# Side chains at the interface of a minibinder and a DUF4142 protein

The surface covered by the binder was rich in lysine and arginine, interspersed with nonpolar side chains and exposed backbone. It was formed by two stretches of helix and loop on the target, a DUF4142 domain-containing protein from Mucilaginibacter.

Target sequence: MKIVCKITFVMLFLLTVSSSYQRALAQKLDKNTFYAVMTSGKPEDIEKELSILTEEQQAYAGALLIRKAGLPKVKERLKLFKAGKAKLETALAAEPDNTEYHFLRLTIQEHSPKIVKYKADIPADKAFVIKHFDKLSPVVQHAVKEYAKESKVIKPEEL

Starting binder, 81 residues: MTAAEMRAERRRILYETYREQSADLTPRERRLAKQAMEDFIEGSERKEDEGRPPTDEEQTQIIVNFHQELLHFIEWLKRQR

Structure prediction before any mutation:
């Protein structure tokens, strides 16, 4: 009994530490690929990108779920939208100063149908992105500039 | 809200969505998009008549589905130019 309990406890502890170690070794998100997938919207690419995201990357998972909700002939659009919104809003609540997350919400709210009532943050997110644009990485700055070329809510000359 | 009132509200929202999303279409393309909206409305209302009125959540789902399918149809029309 005591030997079996010690072995079981050690195995549970090793599994817990192993998971933390694996998360620490996880690759950084390739932002070029992420934004390419958001633009193209190919279903297989969305699923692949979703499969590689970590617990710490749930804002990006939220954005991909909402992109998936916009694909043709999706059966559970509202469910996917609500799940993606929840992940994005949770990530923003945890990191309220993350300029990229404000940009993600801006893009999602601009393209959300009015009936889902998810447009209220557009003015604040726009202002935050403009104010902090220079602090974004070059990859994210490029994504913001490319988005602004076609956006009705944020223009390249404002950046 | 009665079933009839919900149906009328759904029609109004679908027409508003069509009007907003079709503003930059040619007259021929706009006519095709309007026919697609009318076909969607007819099919949705037939399904309602054969079953029960939608719940509020189901109504939202119908409206969101129309919006996204209309955008895909409009993108397709623009690629045929």
């Amino acid at each position: 009994m005591k030997i079996v309990c010690k072995i079981t406890f050690v195995m549970l502890f090793l599994l817990t530490v192993s998971s933390s170690y694996q998360r620490a070794l996880a690759q950084k998100l390739d932002k070029n690929t992420f934004y390419a997938v958001m633009t193209s919207g190919k279903p297989e690419d969305i699923e692949k990108e979703l499969s590689i995201l970590t617990e710490e990357q749930q804002a990006y998972a939220g954005a991909l779920l909402i992109r998936k909700a916009g694909l043709p002939k999706v059966k559970e659009r509202l469910k996917l939208f609500k799940a993606g919104k929840a992940k994005l809003e949770t990530a923003l609540a945890a990191e309220p100063d993350n300029t990229e997350y404000h940009f993600l919400r801006l893009t999602i709210q601009e393209h959300s149908p009015k009936i889902v009532k998810y447009k209220a943050d557009i003015p604040a997110d726009k202002a935050f992105v403009i104010k902090h644009f220079d602090k974004l990485s070059p990859v994210v700055q490029h994504a913001v500039k490319e988005y602004a070329k076609e956006s009705k809510v944020i223009k390249p000359e404002e950046l | 809200m009665t079933a009839a009132e919900m149906r009328a509200e759904r029609r109004r929202i679908l027409y508003e969505t069509y009007r907003e999303q079709s503003a930059d279409l040619t007259p021929r393309e706009r006519r095709l998009a309007k026919q697609a909206m009318e076909d969607f409305i007819e099919g949705s209302e037939r399904k309602e008549d054969e079953g029960r009125p939608p719940t509020d959540e189901e109504q939202t789902q119908i409206i969101v589905n129309f919006h996204q399918e209309l955008l895909h149809f409009i993108e397709w029309l623009k690629r045929q130019r």

Nothing was measured experimentally: all structures and binding effects were computational predictions.

The binder's third helix lay across target residues Gly70 to Lys82 and Pro113 to Ile115, while its first helix reached target Lys114. Each step altered the working design, meaning the best sequence found up to that point. Substituted residues always belonged to the binder.

## Step 1: Gln68 to Phe

Should Gln68 to Phe be adopted, the model predicted, the target would be held far more tightly. Glutamine had rested against target Arg77 alone, whereas the ring also reached Gly70, Phe81 and Pro113. This broader nonpolar contact probably outweighed the loss of binder Glu57's salt bridge to target Lys82. Phe68 entered the working design.

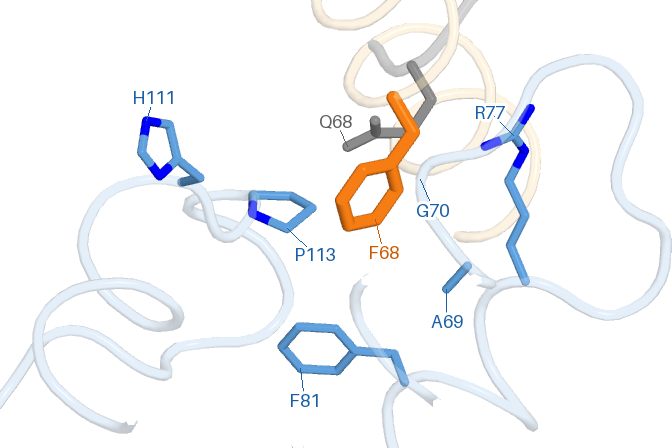
Gln68 to Phe near Gly70, Arg77, Phe81 and Pro113, with the old side chain gray, the new one orange and target residues blue. Dashes in these pictures mark polar contacts in a single prediction; a bond that most other predictions lack is treated as absent in the text.

## Step 2: His67 to Phe

Following His67 to Phe, the binder was predicted to bind more weakly. Both rings lay against target Ser112 and Pro113, but phenylalanine could not reproduce histidine's hydrogen bond to the target's His111 backbone. The site seemed to prefer a polar ring, and His67 stayed.

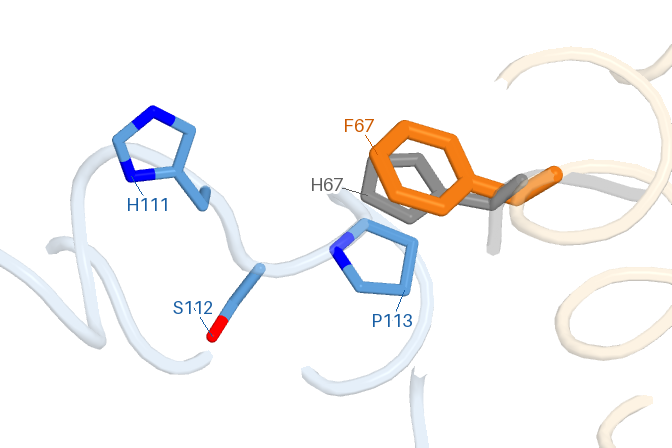
His67 to Phe beside target His111, Ser112 and Pro113.

## Step 3: Glu20 to Arg

The computed verdict on Glu20 to Arg was reduced binding. On the first helix, glutamate had formed a salt bridge with target Lys114 and a backbone hydrogen bond with Lys152. Arginine lost both and brought a positive charge near Lys114, probably causing repulsion. Glu20 was retained.

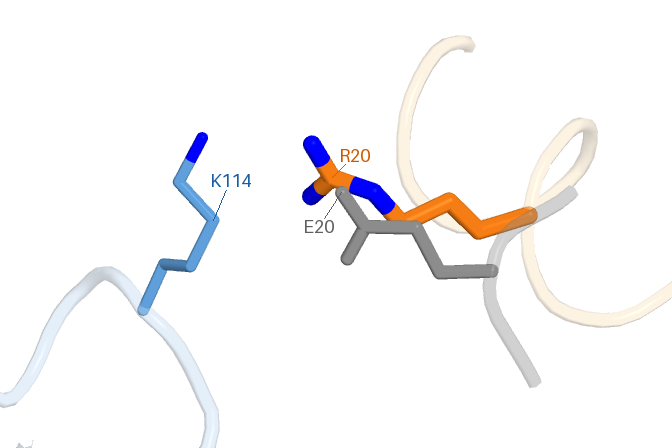
Glu20 to Arg beside target Lys114.

## Step 4: Gln21 to Glu

For Gln21 to Glu, the model expected binding to fall. Either side chain only grazed target Lys152, so the local contacts offered no explanation, although binder His67 lost its interactions with target His111 and Ser112. The substitution was dropped.

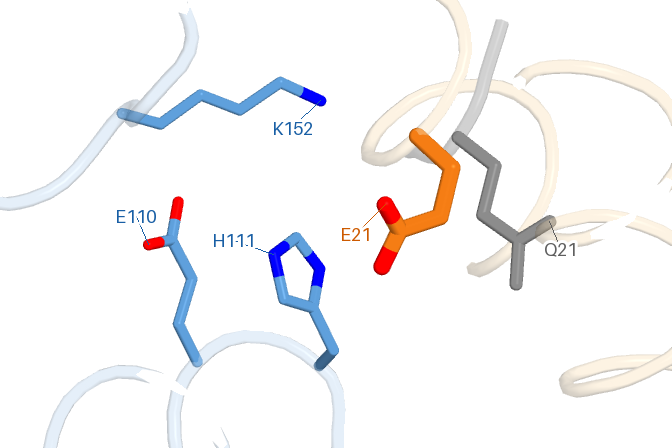
Gln21 to Glu near target Glu110, His111 and Lys152.

## Step 5: Gln61 to Glu

Where Gln61 to Glu was made, predicted affinity climbed. In the working design, this glutamine had no stable contact. Glutamate settled against target Glu76, Arg77 and Leu78, hydrogen bonding to the backbone of the latter two. A carboxylate accepts hydrogen bonds well from backbone NH groups, which are often exposed where a helix begins, and this plausibly explained the gain.

Binder Glu57 also recovered its salt bridge, while His67 lost its bond to target His111. Glu61 was carried forward.

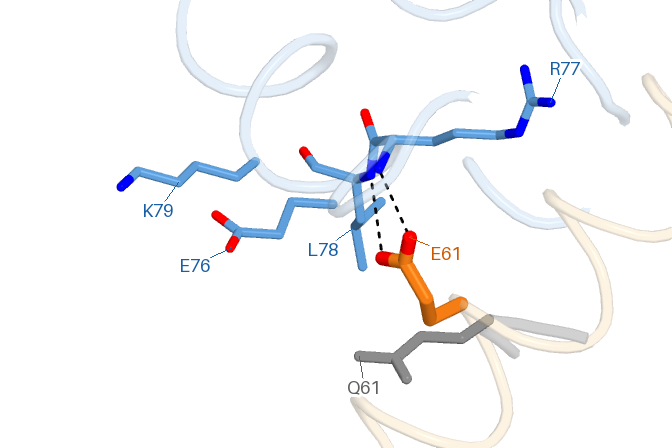
Gln61 to Glu beside target Glu76, Arg77, Leu78 and Lys79.

## Step 6: Thr17 to Ile

With Thr17 to Ile adopted, the target was expected to be held more tightly. Neither residue made lasting contact with it, so the interface did not explain the result. Isoleucine suits a helix better than threonine and may have steadied the binder itself. Ile17 joined the working design.

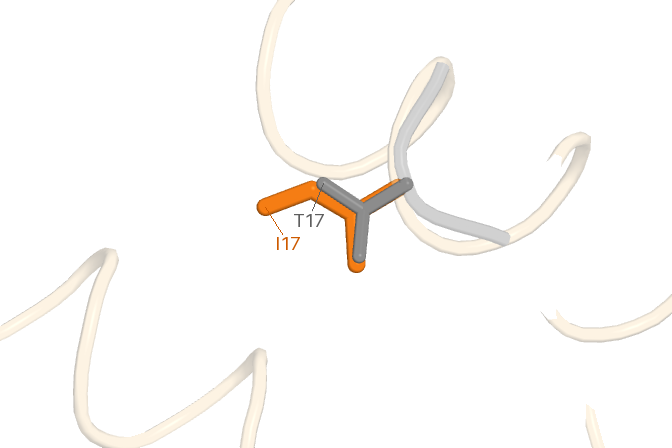
Thr17 to Ile, with no target residue close enough to draw.

## Step 7: Glu61 to Gln, Ile63 to Lys, Phe68 to Met and Glu69 to Tyr

Following Glu61 to Gln, Ile63 to Lys, Phe68 to Met and Glu69 to Tyr together, predicted binding was far weaker. Gln61 retained only target Leu78 as a partner, Lys63 barely reached Ile115, and Met68 missed Pro113. Tyr69 gave up both the salt bridge to target Arg77 and the hydrogen bond to the Lys73 backbone. The blame could not be assigned to any single substitution, and all were discarded.

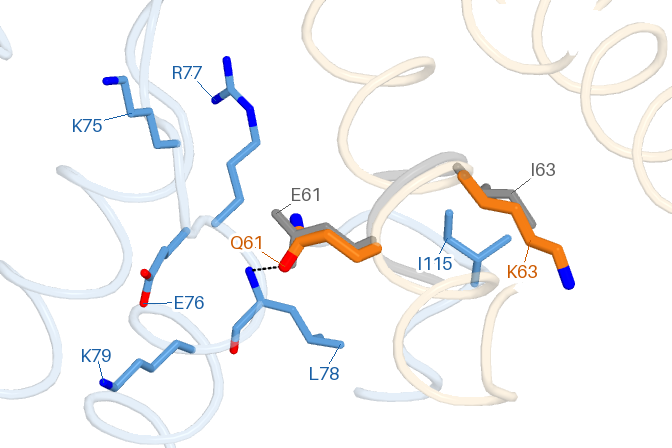
Glu61 to Gln and Ile63 to Lys near target Glu76, Arg77, Leu78 and Ile115.

## Step 8: His72 to Ile

The modelled verdict on His72 to Ile was greatly reduced binding. Isoleucine still lay against Leu71 and Pro72 in the target's loop, but could not make histidine's hydrogen bond to the Gly70 backbone. Nonpolar contact alone was apparently insufficient, and His72 remained.

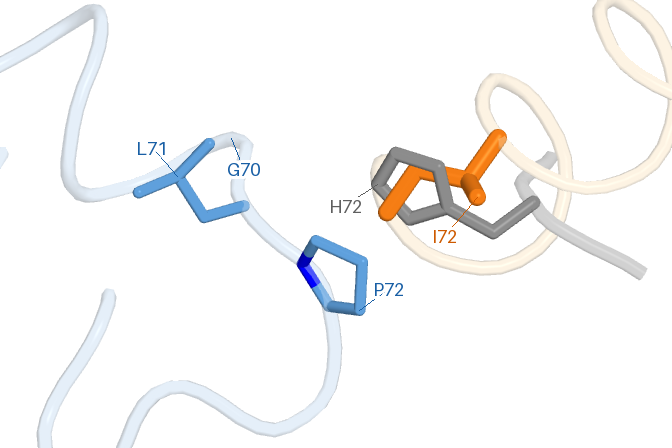
His72 to Ile beside target Gly70, Leu71 and Pro72.

## Step 9: Phe68 to Lys

For Phe68 to Lys, the model expected binding to fall steeply. Lysine preserved the contacts with target Gly70, Arg77 and Pro113, and even added a hydrogen bond to the His111 backbone. A flexible, positive chain beside Arg77 was probably a poor replacement for a flat, nonpolar ring. Phe68 stayed.

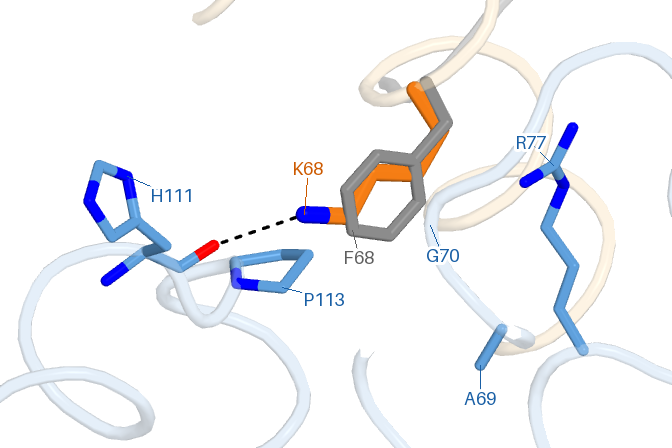
Phe68 to Lys among target Gly70, Arg77, His111 and Pro113.

## Step 10: Glu61 to Arg

Where Glu61 to Arg was made, computed affinity dropped sharply. The hydrogen bonds to the backbone of target Arg77 and Leu78 disappeared, leaving only a glancing contact with Leu78. Arginine donates hydrogen bonds, whereas this site seemed to need an acceptor. Glu61 was kept.

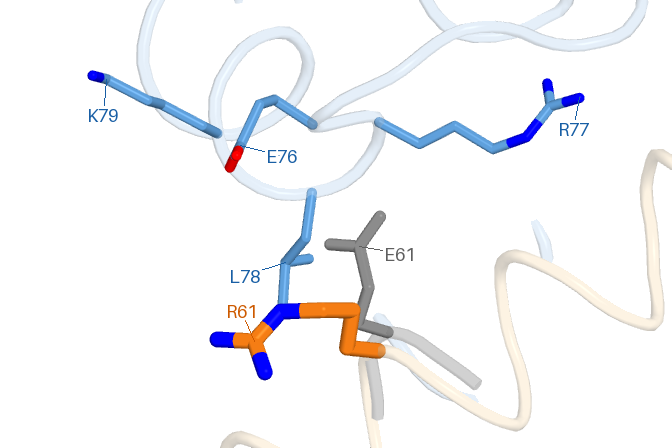
Glu61 to Arg near target Glu76, Arg77, Leu78 and Lys79.

## Step 11: Glu20 to Asp

Should Glu20 to Asp be adopted, the prediction ran, the target would be held about equally tightly. The shorter acid still formed the salt bridge with target Lys114. Taken with the arginine result, this suggested that charge mattered more than length. The working design kept Glu20.

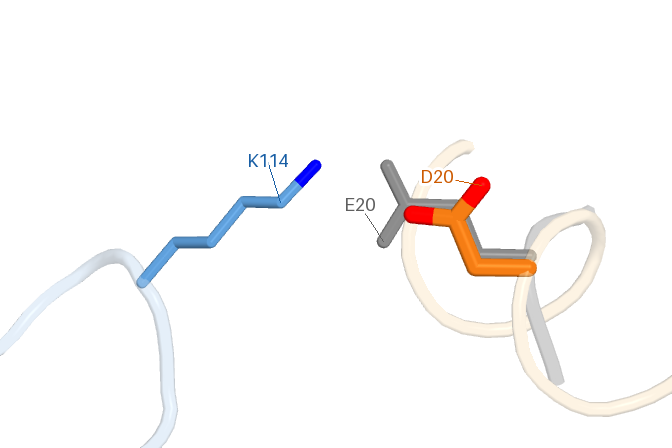
Glu20 to Asp beside target Lys114.

## Step 12: Asn65 to Asp

Following Asn65 to Asp, the binder was predicted to bind about as strongly as before. A hydrogen bond to target Arg77 became a salt bridge, but binder Glu61 lost some contact with that arginine. Because binder Glu69 already paired with Arg77, another acid may have added little. Asn65 remained.

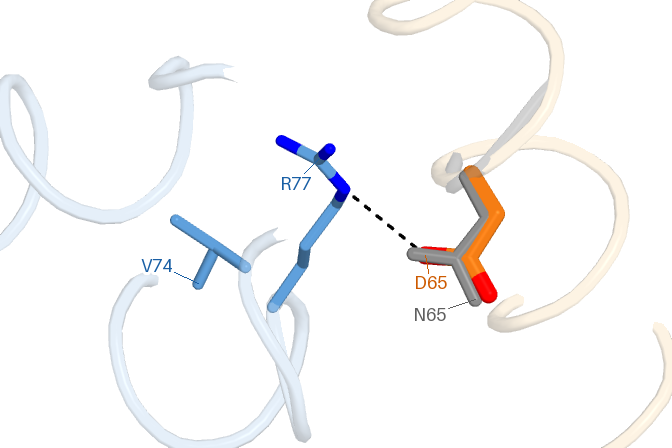
Asn65 to Asp near target Val74 and Arg77.

## Step 13: Glu61 to Tyr

The predicted verdict on Glu61 to Tyr was much poorer binding. The ring leaned on target Arg77 and Leu78 but made none of glutamate's backbone hydrogen bonds. As with arginine, losing the carboxylate was the likely cause, and tyrosine was set aside.

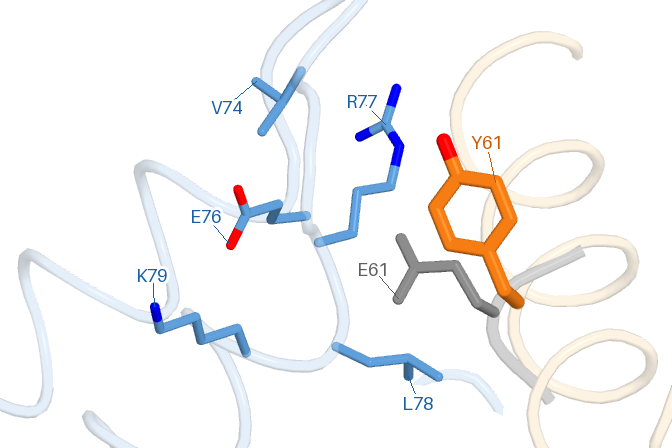
Glu61 to Tyr beside target Glu76, Arg77 and Leu78.

## Step 14: His67 to Ile

For His67 to Ile, the model expected a large fall in binding. Both residues touched target Pro113, so the direct contact explained little. Elsewhere, binder Glu20 lost its salt bridge with target Lys114, and binder Thr60 parted from target Ile115. Histidine may have helped seat the binder against this stretch, and it was retained.

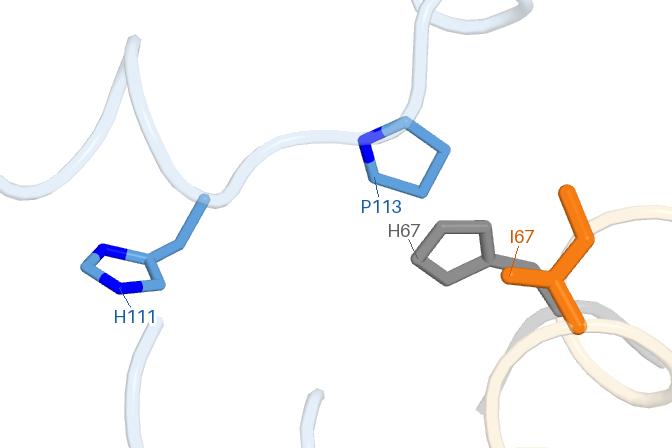
His67 to Ile near target His111 and Pro113.

## Step 15: Phe68 to Ser

Where Phe68 to Ser was made, modelled affinity plunged. Serine hydrogen bonded to target Arg77 and the Gly70 backbone, but no longer covered Gly70 or reached Pro113. As with lysine, new hydrogen bonds apparently could not compensate for the missing ring. Phe68 stayed.

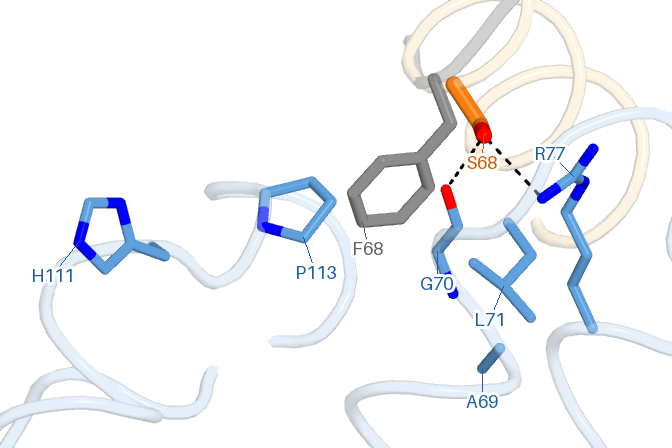
Phe68 to Ser among target Gly70, Arg77 and Pro113.

## Step 16: Ile13 to Leu

With Ile13 to Leu adopted, the target was expected to be held about as tightly. Both isomers merely brushed target Ile115 from the first helix, so their difference in shape probably mattered little. Ile13 was left in place.

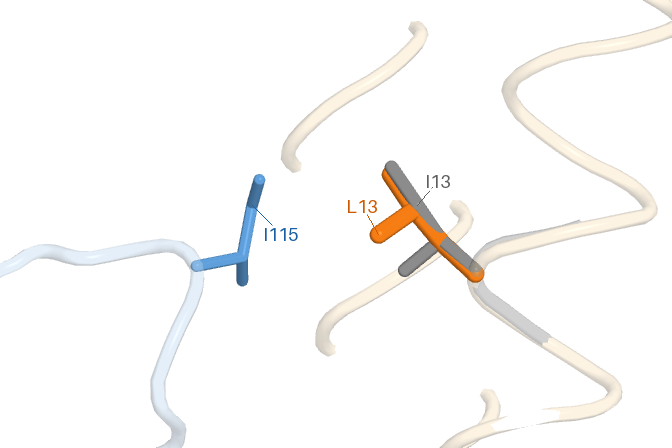
Ile13 to Leu near target Ile115.

## Step 17: Ser44 to Ala, Glu45 to Asp, Val64 to Ile and Trp76 to Tyr

Following Ser44 to Ala, Glu45 to Asp, Val64 to Ile and Trp76 to Tyr together, predicted binding was stronger. Positions 44, 45 and 76 had no persistent target contact before or after. Val64 had touched target Arg77 and Pro113, while the larger isoleucine met Arg77, Leu78, Ile115 and Val116. Binder Glu61 also gained a hydrogen bond to the target's Glu76 backbone.

Better filling of a nonpolar space was a plausible cause, but Ile64 was never tested alone. All four substitutions were kept.

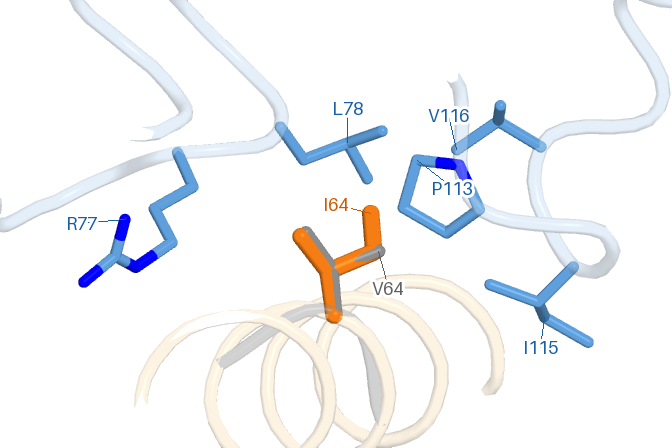
Val64 to Ile among target Arg77, Leu78, Pro113, Ile115 and Val116.

## The resulting design

The best design overall carried Ile17, Ala44, Asp45, Glu61, Ile64, Phe68 and Tyr76. It was predicted to bind far better than the starting binder, with a confidently modelled interface.

Final sequence: MTAAEMRAERRRILYEIYREQSADLTPRERRLAKQAMEDFIEGADRKEDEGRPPTDEEQTEIIINFHFELLHFIEYLKRQR

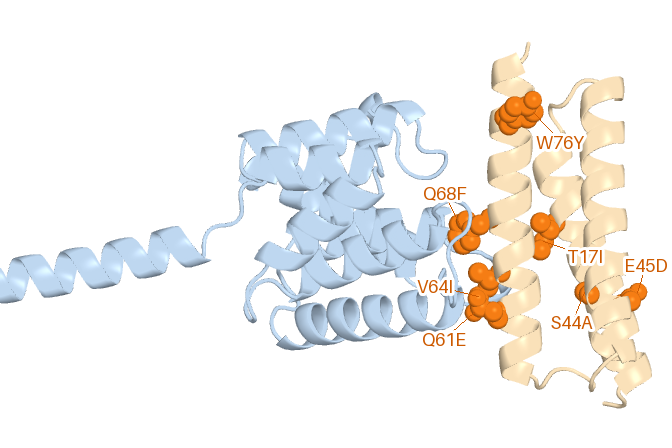
The final complex, with the target pale blue, the binder pale orange and side chains differing from the start as orange spheres.

## What this target wanted from a binder

The predictions favored a third helix with a nonpolar center: Phe68 against target Gly70, Arg77 and Pro113, with Ile63 and, more tentatively, Ile64 beside target Ile115. Around that center they favored polar groups matched to particular partners, namely a glutamate at 61 for the backbone of target Glu76 to Leu78, and histidines at 67 and 72.

Either acid served at binder position 20, opposite target Lys114, and either asparagine or aspartate at 65. Glu57 and Glu69 paired with target Lys82 and Arg77, although neither was tested alone. Away from the interface, isoleucine was preferred to threonine at 17.

The predictions argued against positive charge at binder positions 20, 61 and 68, tyrosine at 61, serine at 68, and nonpolar replacements for either histidine. Added negative charge did not help everywhere, as Glu21 showed. On this basic surface, acids were favored where they had a well-placed partner.